Designing a minibinder against a mycobacterial GIY-YIG domain

The surface covered by the binder is a largely nonpolar stretch of strands and a neighbouring helix, bordered by loops and charged side chains. It belongs to a GIY-YIG catalytic domain-containing protein from Mycobacteriaceae. Nothing here is measured: the structures are computed, and every effect comes from a model's assessment of the predicted interface.

The target sequence: MNRDQAERPGMYVWWGDAEACAVLGAEMGLALGPLLYVGQAGATKWPSGRRSNATLARRIVRQHIRGNARSSTFRRTISALLLDRLSLIVAAGGRLDRPSNARVSAWIAEHLTVGIAPFDDRDSLGRIERLVLDEIDPPLNLGQCVPSEARSRLTQVRSRLRH

The starting minibinder, 93 residues long: MSDEVLQFLLNMAFSRALSSSDDDDDDDDYYNLDVKRKGGDIYIDVKVNGKVKSKVKLSSGYATIDNLDSSTLKIIGSYLAYLNDELFKSSPQ

In silico complex, binder last:
């Protein structure tokens, strides 16, 4: 990832390789293509117009390296889907133990690739995110307006980390 | 798929291939894609500093790529195949 381009607002995607698609798809009961998750960083909050200072780099690092399932929706989802495959151990409070968290980080680094599209117009970025989500409906995104069987399964899988 | 969404998805597919993450001592370089629909096909000019470095054409059932090295194509080939399928799944031009 080019660091200079990532210090901007914009859209990003998590791409999966063939192993990621097979492993995650089996747990979700779906055939997955490589486009797994779409997000943005730095969009203006509407209707208030509140500005955001977030950047692509900060959002992606939090999902890839940090957030032992605590505040990262994406990393929590990936950890939950990999519980059995990587023999992850969930400690008190729903956190992975240290070796399990390291295994998730290593798996992400090996099997997932981030792509970015920097976009400085923060005011339009939320609209673009909605258009992309509506047209592509990536399998690992939550918070869609229309419920689906895939999202119900994903919510169920994520609950395994609450214990 | 709208042209606006396509532009963003293509940029996200190419971003790793266009990144010189080695290091950027010489790098005021900027990369962009110009995307155009014509005759049911999609033409992509891959630019570095405003100059076309590579050309990609997406058609129903296939893609052609000019002047892109094999290591880069290995990275993004599956992404382009996915996007090609999404673009043409309902429009067999």
């Amino acid at each position: 990832m080019n660091r200079d381009q990532a210090e901007r607002p914009g859209m990003y995607v998590w791409w999966g390789d063939a192993e990621a698609c097979a492993v995650l798809g089996a747990e979700m009961g779906l055939a997955l293509g490589p486009l797994l998750y779409v997000g943005q960083a730095g969009a203006t909050k509407w209707p208030s117009g509140r500005r955001s200072n977030a950047t692509l780099a900060r959002r992606i690092v939090r999902q890839h390296i940090r957030g032992n399932a605590r505040s990262s929706t994406f990393r929590r989802t990936i950890s939950a889907l990999l519980l059995d495959r990587l023999s992850l151990i969930v400690a008190a409070g729903g956190r992975l133990d240290r070796p399990s968290n390291a295994r998730v980080s290593a798996w992400i680094a090996e099997h997932l690739t981030v792509g970015i599209a920097p976009f400085d117009d923060r005011d339009s970025l939320g609209r673009i995110e909605r258009l992309v989500l509506d047209e592509i409906d990536p399998p690992l995104n939550l918070g869609q307006c229309v419920p689906s069987e895939a999202r119900s399964r994903l919510t169920q899988v994520r609950s395994r980390l609450r214990h | 798929m709208s042209d606006e969404v396509l532009q963003f998805l293509l940029n996200m597919a190419f971003s790793r291939a266009l990144s010189s993450s080695d290091d950027d001592d010489d790098d005021d370089d900027y990369y962009n894609l110009d995307v155009k629909r014509k005759g049911g096909d999609i033409y992509i000019d891959v630019k570095v500093n405003g100059k076309v470095k590579s050309k990609v054409k997406l058609s129903s059932g296939y893609a052609t790529i000019d002047n892109l090295d094999s290591s880069t194509l290995k990275i993004i080939g599956s992404y382009l195949a996915y996007l090609n399928d999404e673009l043409f799944k309902s429009s067999p031009q």

The binder's first helix lies across the target's strands, around Met11 to Trp15 and Gly115 to Ala117, and against the target helix that runs through Arg127 to Ile136. Its second helix reaches the target's Trp15, Pro34 and Leu35. Each design makes one or more replacements in the binder and is compared with the baseline, the best design up to that point.

1. What happens when M1R and D24S are made in two loop regions of the binder? The design is predicted to bind far worse. The binder's Met1 only grazes the target's Glu135 and Ile136, and Asp24 has no lasting partner. Arginine might seem a good match for Glu135, but the variant has no reliable modelled pose, and such sparse original contacts do not explain why.

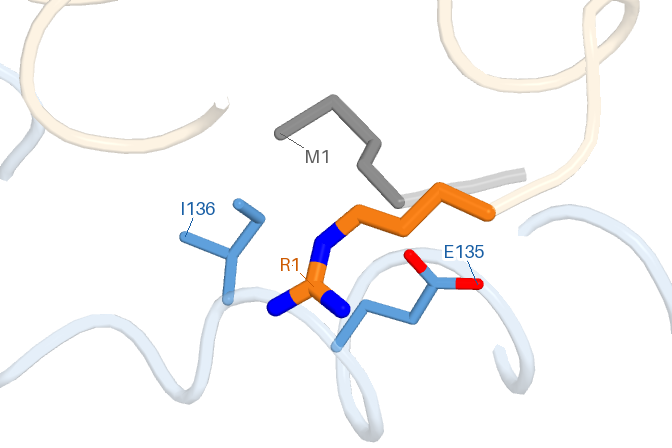
M1R near the target's Glu135 and Ile136, with the variant laid onto the earlier pose; close-ups show the old side chain in gray, the new in orange and target residues in blue. Here and below, any dashes link polar atoms that lie close in one sampled model; the description keeps to bonds found in a majority of the models.

2. How does E4Y, near the start of the first helix, fare? It is predicted to impair binding severely. The binder's Glu4 forms a salt bridge with the target's Arg127 and rests against Ile128, whereas the tyrosine variant cannot be placed with confidence. Tyrosine is bulkier and uncharged, so the lost charge pairing is a likely cause, perhaps along with crowding.

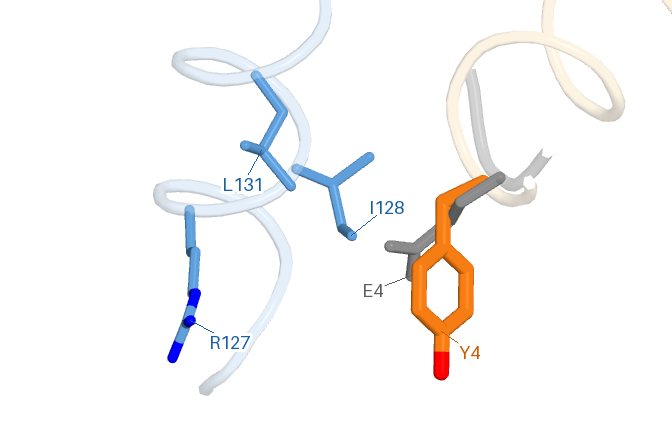
E4Y beside the target's Arg127, Ile128 and Leu131.

3. What does R16A do farther along the same helix? This design is predicted to bind better and becomes the baseline. Arg16 merely brushes the target's Thr113, while alanine sits lightly against Trp15, Thr113, Val114 and Gly115. Elsewhere, the binder's Asp29 gains a backbone hydrogen bond to the target's Asn2, and its Glu86 meets the target's Ile136. Removing a long, charged side chain may let the helix settle against the strands.

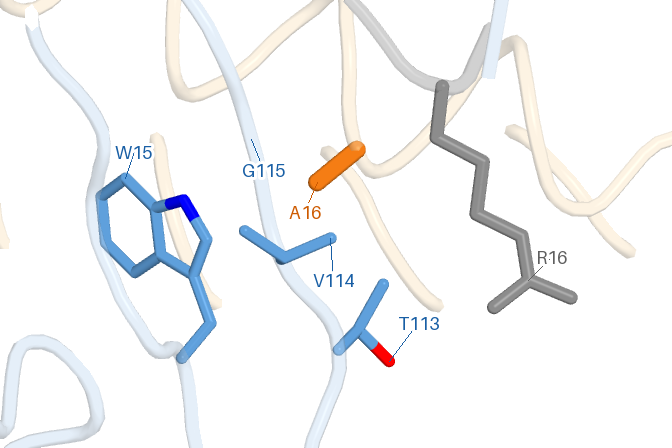
R16A with the target's Trp15, Thr113, Val114 and Gly115.

4. What comes of the aromatic replacements M1Y and A16F? Together they are predicted to make binding much worse. In the baseline, the binder's Met1 leans on the target's Glu135 and Ala16 lies close to the strands; the variant finds no dependable pose. A phenylalanine ring could overfill the space where alanine outperforms arginine, though the tyrosine may contribute too.

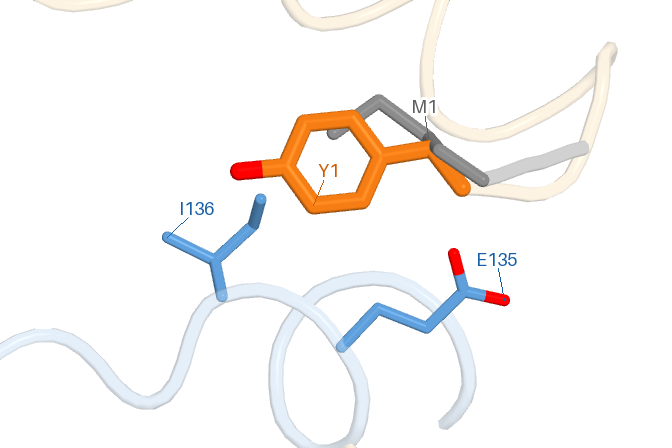
M1Y next to the target's Glu135 and Ile136.

5. How does the binder respond to S15T, D29N and N32D? The trio is predicted to improve binding, and all three enter the baseline. Thr15 keeps serine's hydroxyl group, its hydrogen bond to the backbone of the target's Ile116 and its packing there. Asn29 loses the bond that Asp29 makes to the target's Asn2, and position 32, in a strand, has no steady contact either way. The binder's Asp27 and Asp28 gain hydrogen bonds to the backbone of the target's Met1 and Arg3, and Ala16 settles onto Trp15, although Val5 loses the target's Glu135. No single replacement can be credited.

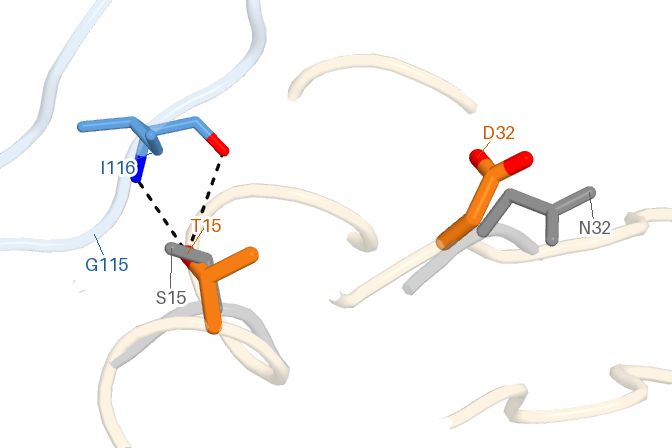
S15T and N32D, shown with the target's Gly115 and Ile116.

6. What follows from N11Q in the first helix and E86Q in the second? The design is predicted to bind better, so both are carried forward. Gln11 lies against the target's Ala117 and Gln86 against Ile136, just as their predecessors do. The binder's Val5 regains the target's Glu135 and Asn29 bonds to the target's Asn2, while hydrogen bonds from the binder's Asp27, Asp28 and Tyr31 disappear. A longer reach at position 11 or a neutral amide beside nonpolar Ile136 could help, but the contacts do not decide between them.

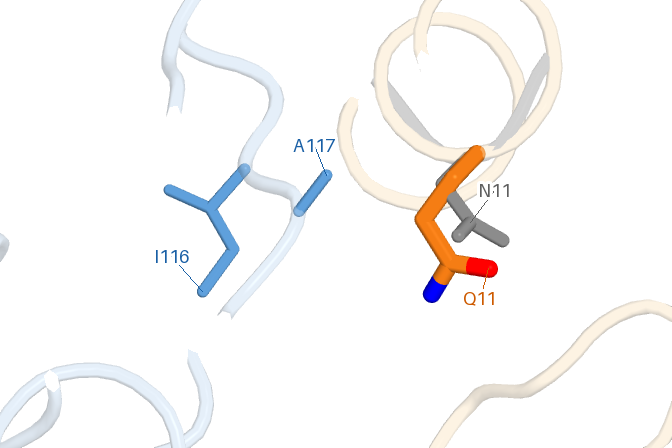
N11Q beside the target's Ile116 and Ala117.

7. Where do D26S in the acidic loop and Y79Q in the second helix leave the binder? It is predicted to bind much worse. Serine gives up the faint contact between Asp26 and the target's Arg3. Tyr79 rests on both Trp15 and Pro34 of the target, but glutamine keeps only Trp15. Aromatic rings pack well against proline, so the lost ring is the likelier cause, though this pair cannot establish it.

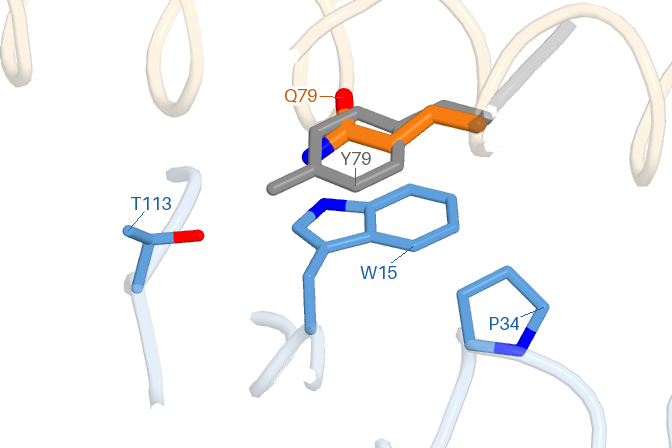
Y79Q with the target's Trp15, Pro34 and Thr113.

8. What is the effect of M1F, L9F and Y82W? They are predicted to impair binding greatly. Each touches more of the target: Phe1 adds Ile136 to Glu135, Phe9 adds Trp15 and Leu35 to Ile136, and Trp82 adds Gly33 to Pro34 and Leu35. The binder's Ser2 also gains hydrogen bonds to Glu135. However, its Glu4, Leu83 and Gln86 lose their packing against the target's Ile128, Trp15 and Ile136, respectively. The added bulk may push neighbouring residues out of place, so more contacts need not mean a better fit.

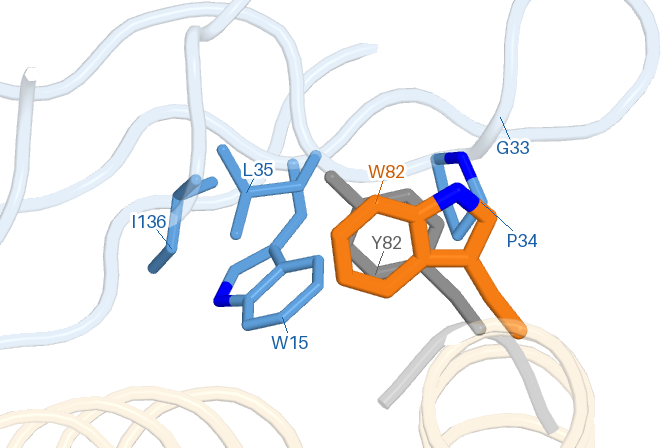
Y82W among the target's Trp15, Gly33, Pro34, Leu35 and Ile136.

9. How do S78V and N84A, both in the second helix, compare with the baseline? This design is predicted to bind worse. Valine turns serine's glancing contact with the target's Pro34 into real packing, and position 84 has no steady partner before or after. The contacts do not account for the decline, although valine's branched side chain is generally a modest helix former.

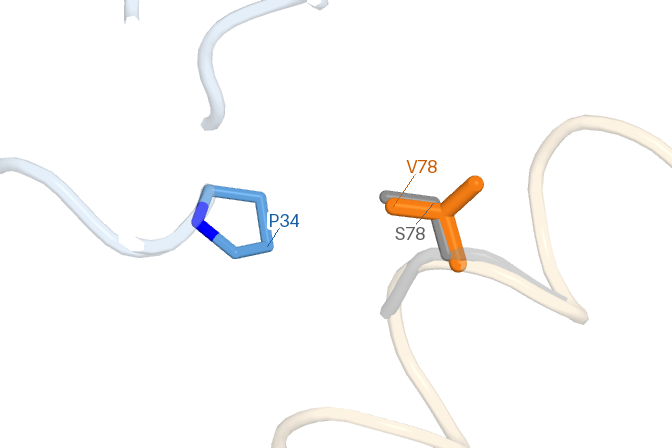
S78V next to the target's Pro34.

10. What happens with M12D and Y79W? The pair is predicted to impair binding drastically. The binder's Met12 nestles among the target's Met11, Tyr12, Val13, Gly115, Ile116 and Ala117, and makes a backbone hydrogen bond to Trp15. The variant has no trustworthy pose. Burying a short, charged aspartate in this nonpolar site is probably costly, but tryptophan at position 79 may also fit poorly against the target's Trp15 and Pro34.

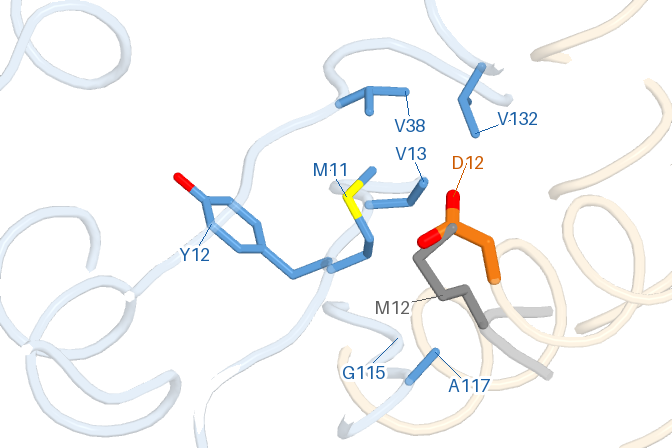
M12D laid onto the earlier pose, with target residues including Met11, Val13, Gly115, Ala117 and Val132.

11. What results when the loop replacement Y30K accompanies Y79Q? The binder is predicted to bind far worse. Tyr30 lies against the target's Gln5, whereas lysine only skims Asn2 and Gln5. Gln79 again misses the target's Pro34. The binder's Gln86 also leaves Ile136, and its Asp28 comes close to the like-charged Asp4 of the target. The loss of either ring could contribute.

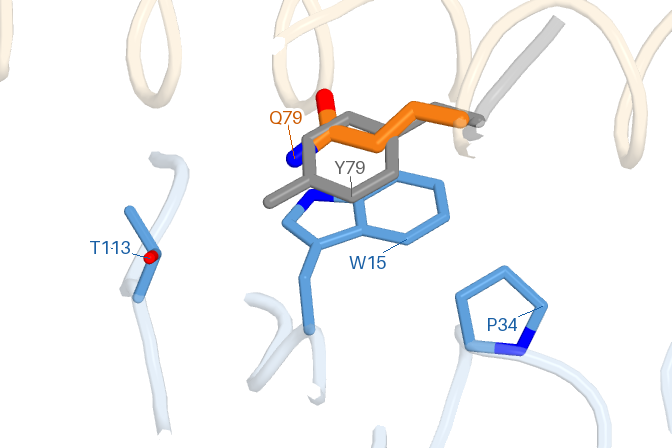
Y79Q near the target's Trp15, Pro34 and Thr113.

12. How does a design with L9F, M12L and D28M perform? It is predicted to bind much worse. In the baseline, Leu9 meets the target's Ile136, Met12 sits against the strands, and Asp28 hardly reaches the target's Asn2; the variant's placement is uncertain. Branched leucine may fit less well than flexible methionine, but L9F also appears in design 8 and is an equally fair suspect.

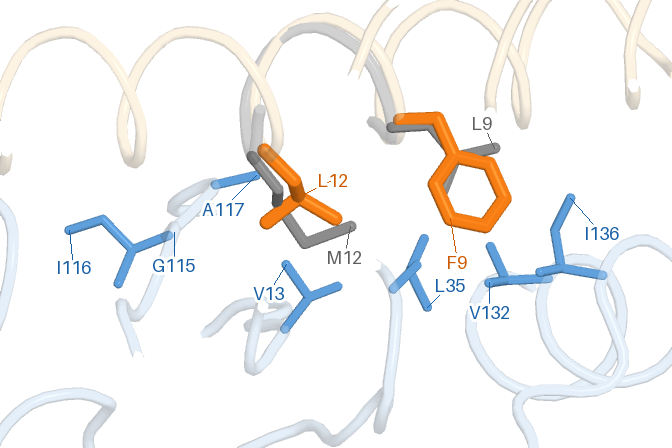
M12L and L9F with target residues including Val13, Leu35, Ala117, Val132 and Ile136.

13. What does D27E do in the acidic loop? It is predicted to leave binding about the same, and the baseline stays. Aspartate grazes the target's Asn2 and Arg3, and glutamate adds only a light touch on the target's Met1. With the charge preserved at such a loose contact, one extra carbon seems to matter little.

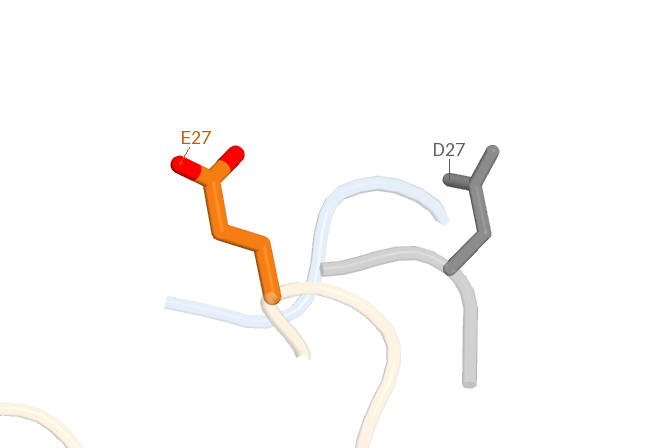
D27E, with the old binder laid onto the new pose and no target residue near enough to draw.

14. What about T15S with D28N? This design is predicted to bind about as well as the baseline and is not kept. Ser15 preserves the hydrogen bond to the backbone of the target's Ile116 and lies against Gly115. Asn28 turns a faint contact with the target's Asn2 into a backbone hydrogen bond, with no net gain. The hydroxyl shared by serine and threonine appears to be enough at position 15.

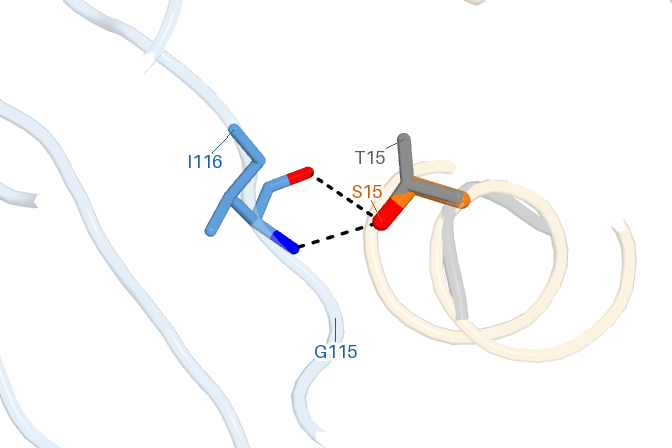
T15S beside the target's Gly115 and Ile116.

15. How do F8M, T15S and D26S act together? They are predicted to make little difference to binding, so the baseline is unchanged. Met8 covers the same target residues as Phe8: Met11, Ala117, Phe119 and Ile128. This site apparently accepts a large nonpolar side chain with or without a ring. Ser15 keeps its hydrogen bond, and Ser26 drops the slight contact with the target's Arg3. That D26S is tolerated here points toward Y79Q as the trouble in design 7.

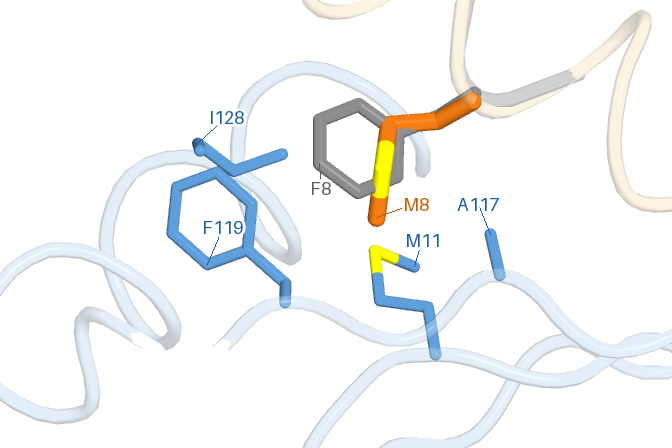
F8M among the target's Met11, Ala117, Phe119 and Ile128.

16. What is the outcome of pairing Y79Q with S91V, near the binder's C-terminus? The combination is predicted to impair binding sharply. Neither serine nor valine at position 91 holds a contact with the target. Gln79 retains the target's Trp15 but not Pro34, making it the more plausible cause.

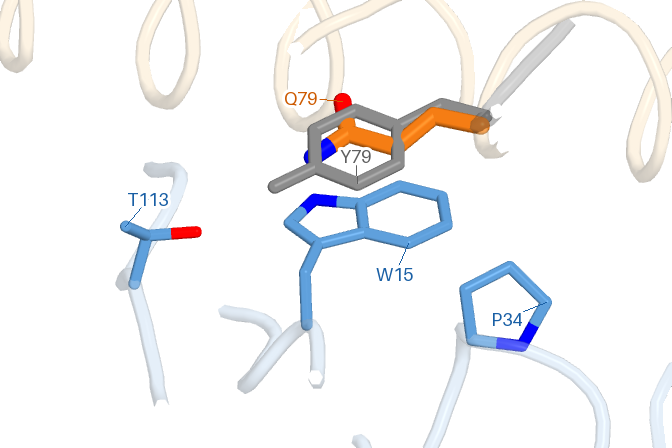
Y79Q alongside the target's Trp15, Pro34 and Thr113.

17. What does Y79Q do by itself? It is predicted to make binding far worse. Glutamine again touches the target's Trp15 without Pro34, and the binder's Glu4 loses its packing on the target's Ile128. This replacement alone is therefore enough to account for the declines in designs 7, 11 and 16. Tyrosine's broad ring probably bridges the two target residues in a way that a narrow, polar side chain cannot.

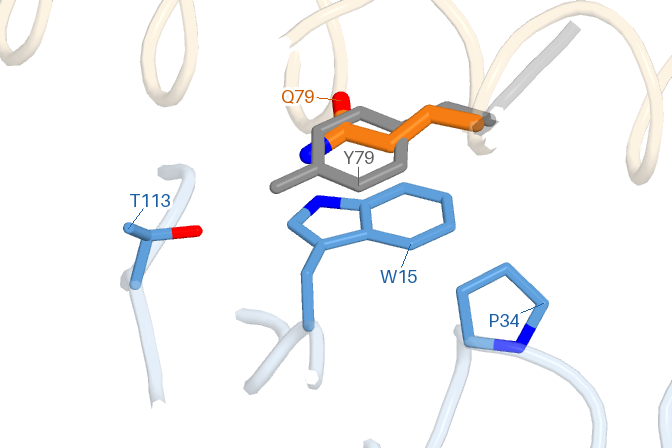
Y79Q shown with the target's Trp15, Pro34 and Thr113.

The best overall is design 6, which carries N11Q, S15T, R16A, D29N, N32D and E86Q. It is predicted to bind far better than the starting binder, and its interface is modelled with confidence.

Its sequence: MSDEVLQFLLQMAFTAALSSSDDDDDDDNYYDLDVKRKGGDIYIDVKVNGKVKSKVKLSSGYATIDNLDSSTLKIIGSYLAYLNDQLFKSSPQ

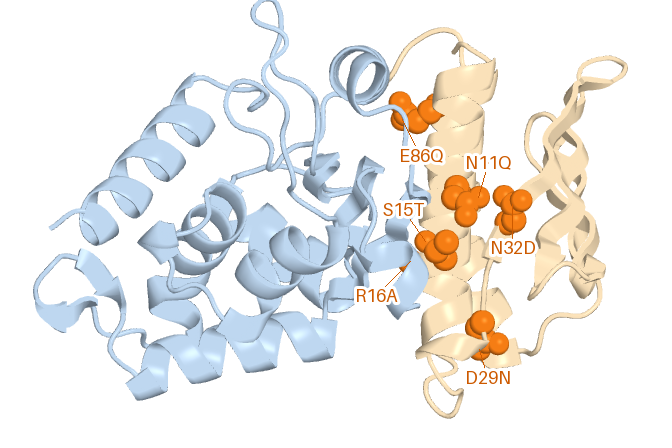
The final complex, with the target in pale blue, the binder in pale orange and side chains that differ from the start as orange spheres.

The predictions favor a binder whose first helix presents a closely fitted nonpolar face. Met12 lies against the target's strands, phenylalanine or methionine at position 8 covers the site around Phe119 and Ile128, and Val5 and Leu9 meet the target's helix. Around this core, they favor glutamate at position 4 to pair with the target's Arg127, serine or threonine at 15 to bond to the backbone of Ile116, and a small residue such as alanine at 16.

On the second helix, the predictions favor tyrosine at position 79, spanning the target's Trp15 and Pro34, with Tyr82 and Leu83 packing nearby. Glutamines at 11 and 86 are favored as a pair, while the binder's acidic loop tolerates modest changes at 26 to 28.

The clearest things to avoid are tyrosine at position 4 and glutamine at 79, each predicted to impair binding greatly on its own. Replacing Met1 or Met12, or adding bulk at 9, 16 or 82, also looks unfavorable, although those changes are seen only in combination with others.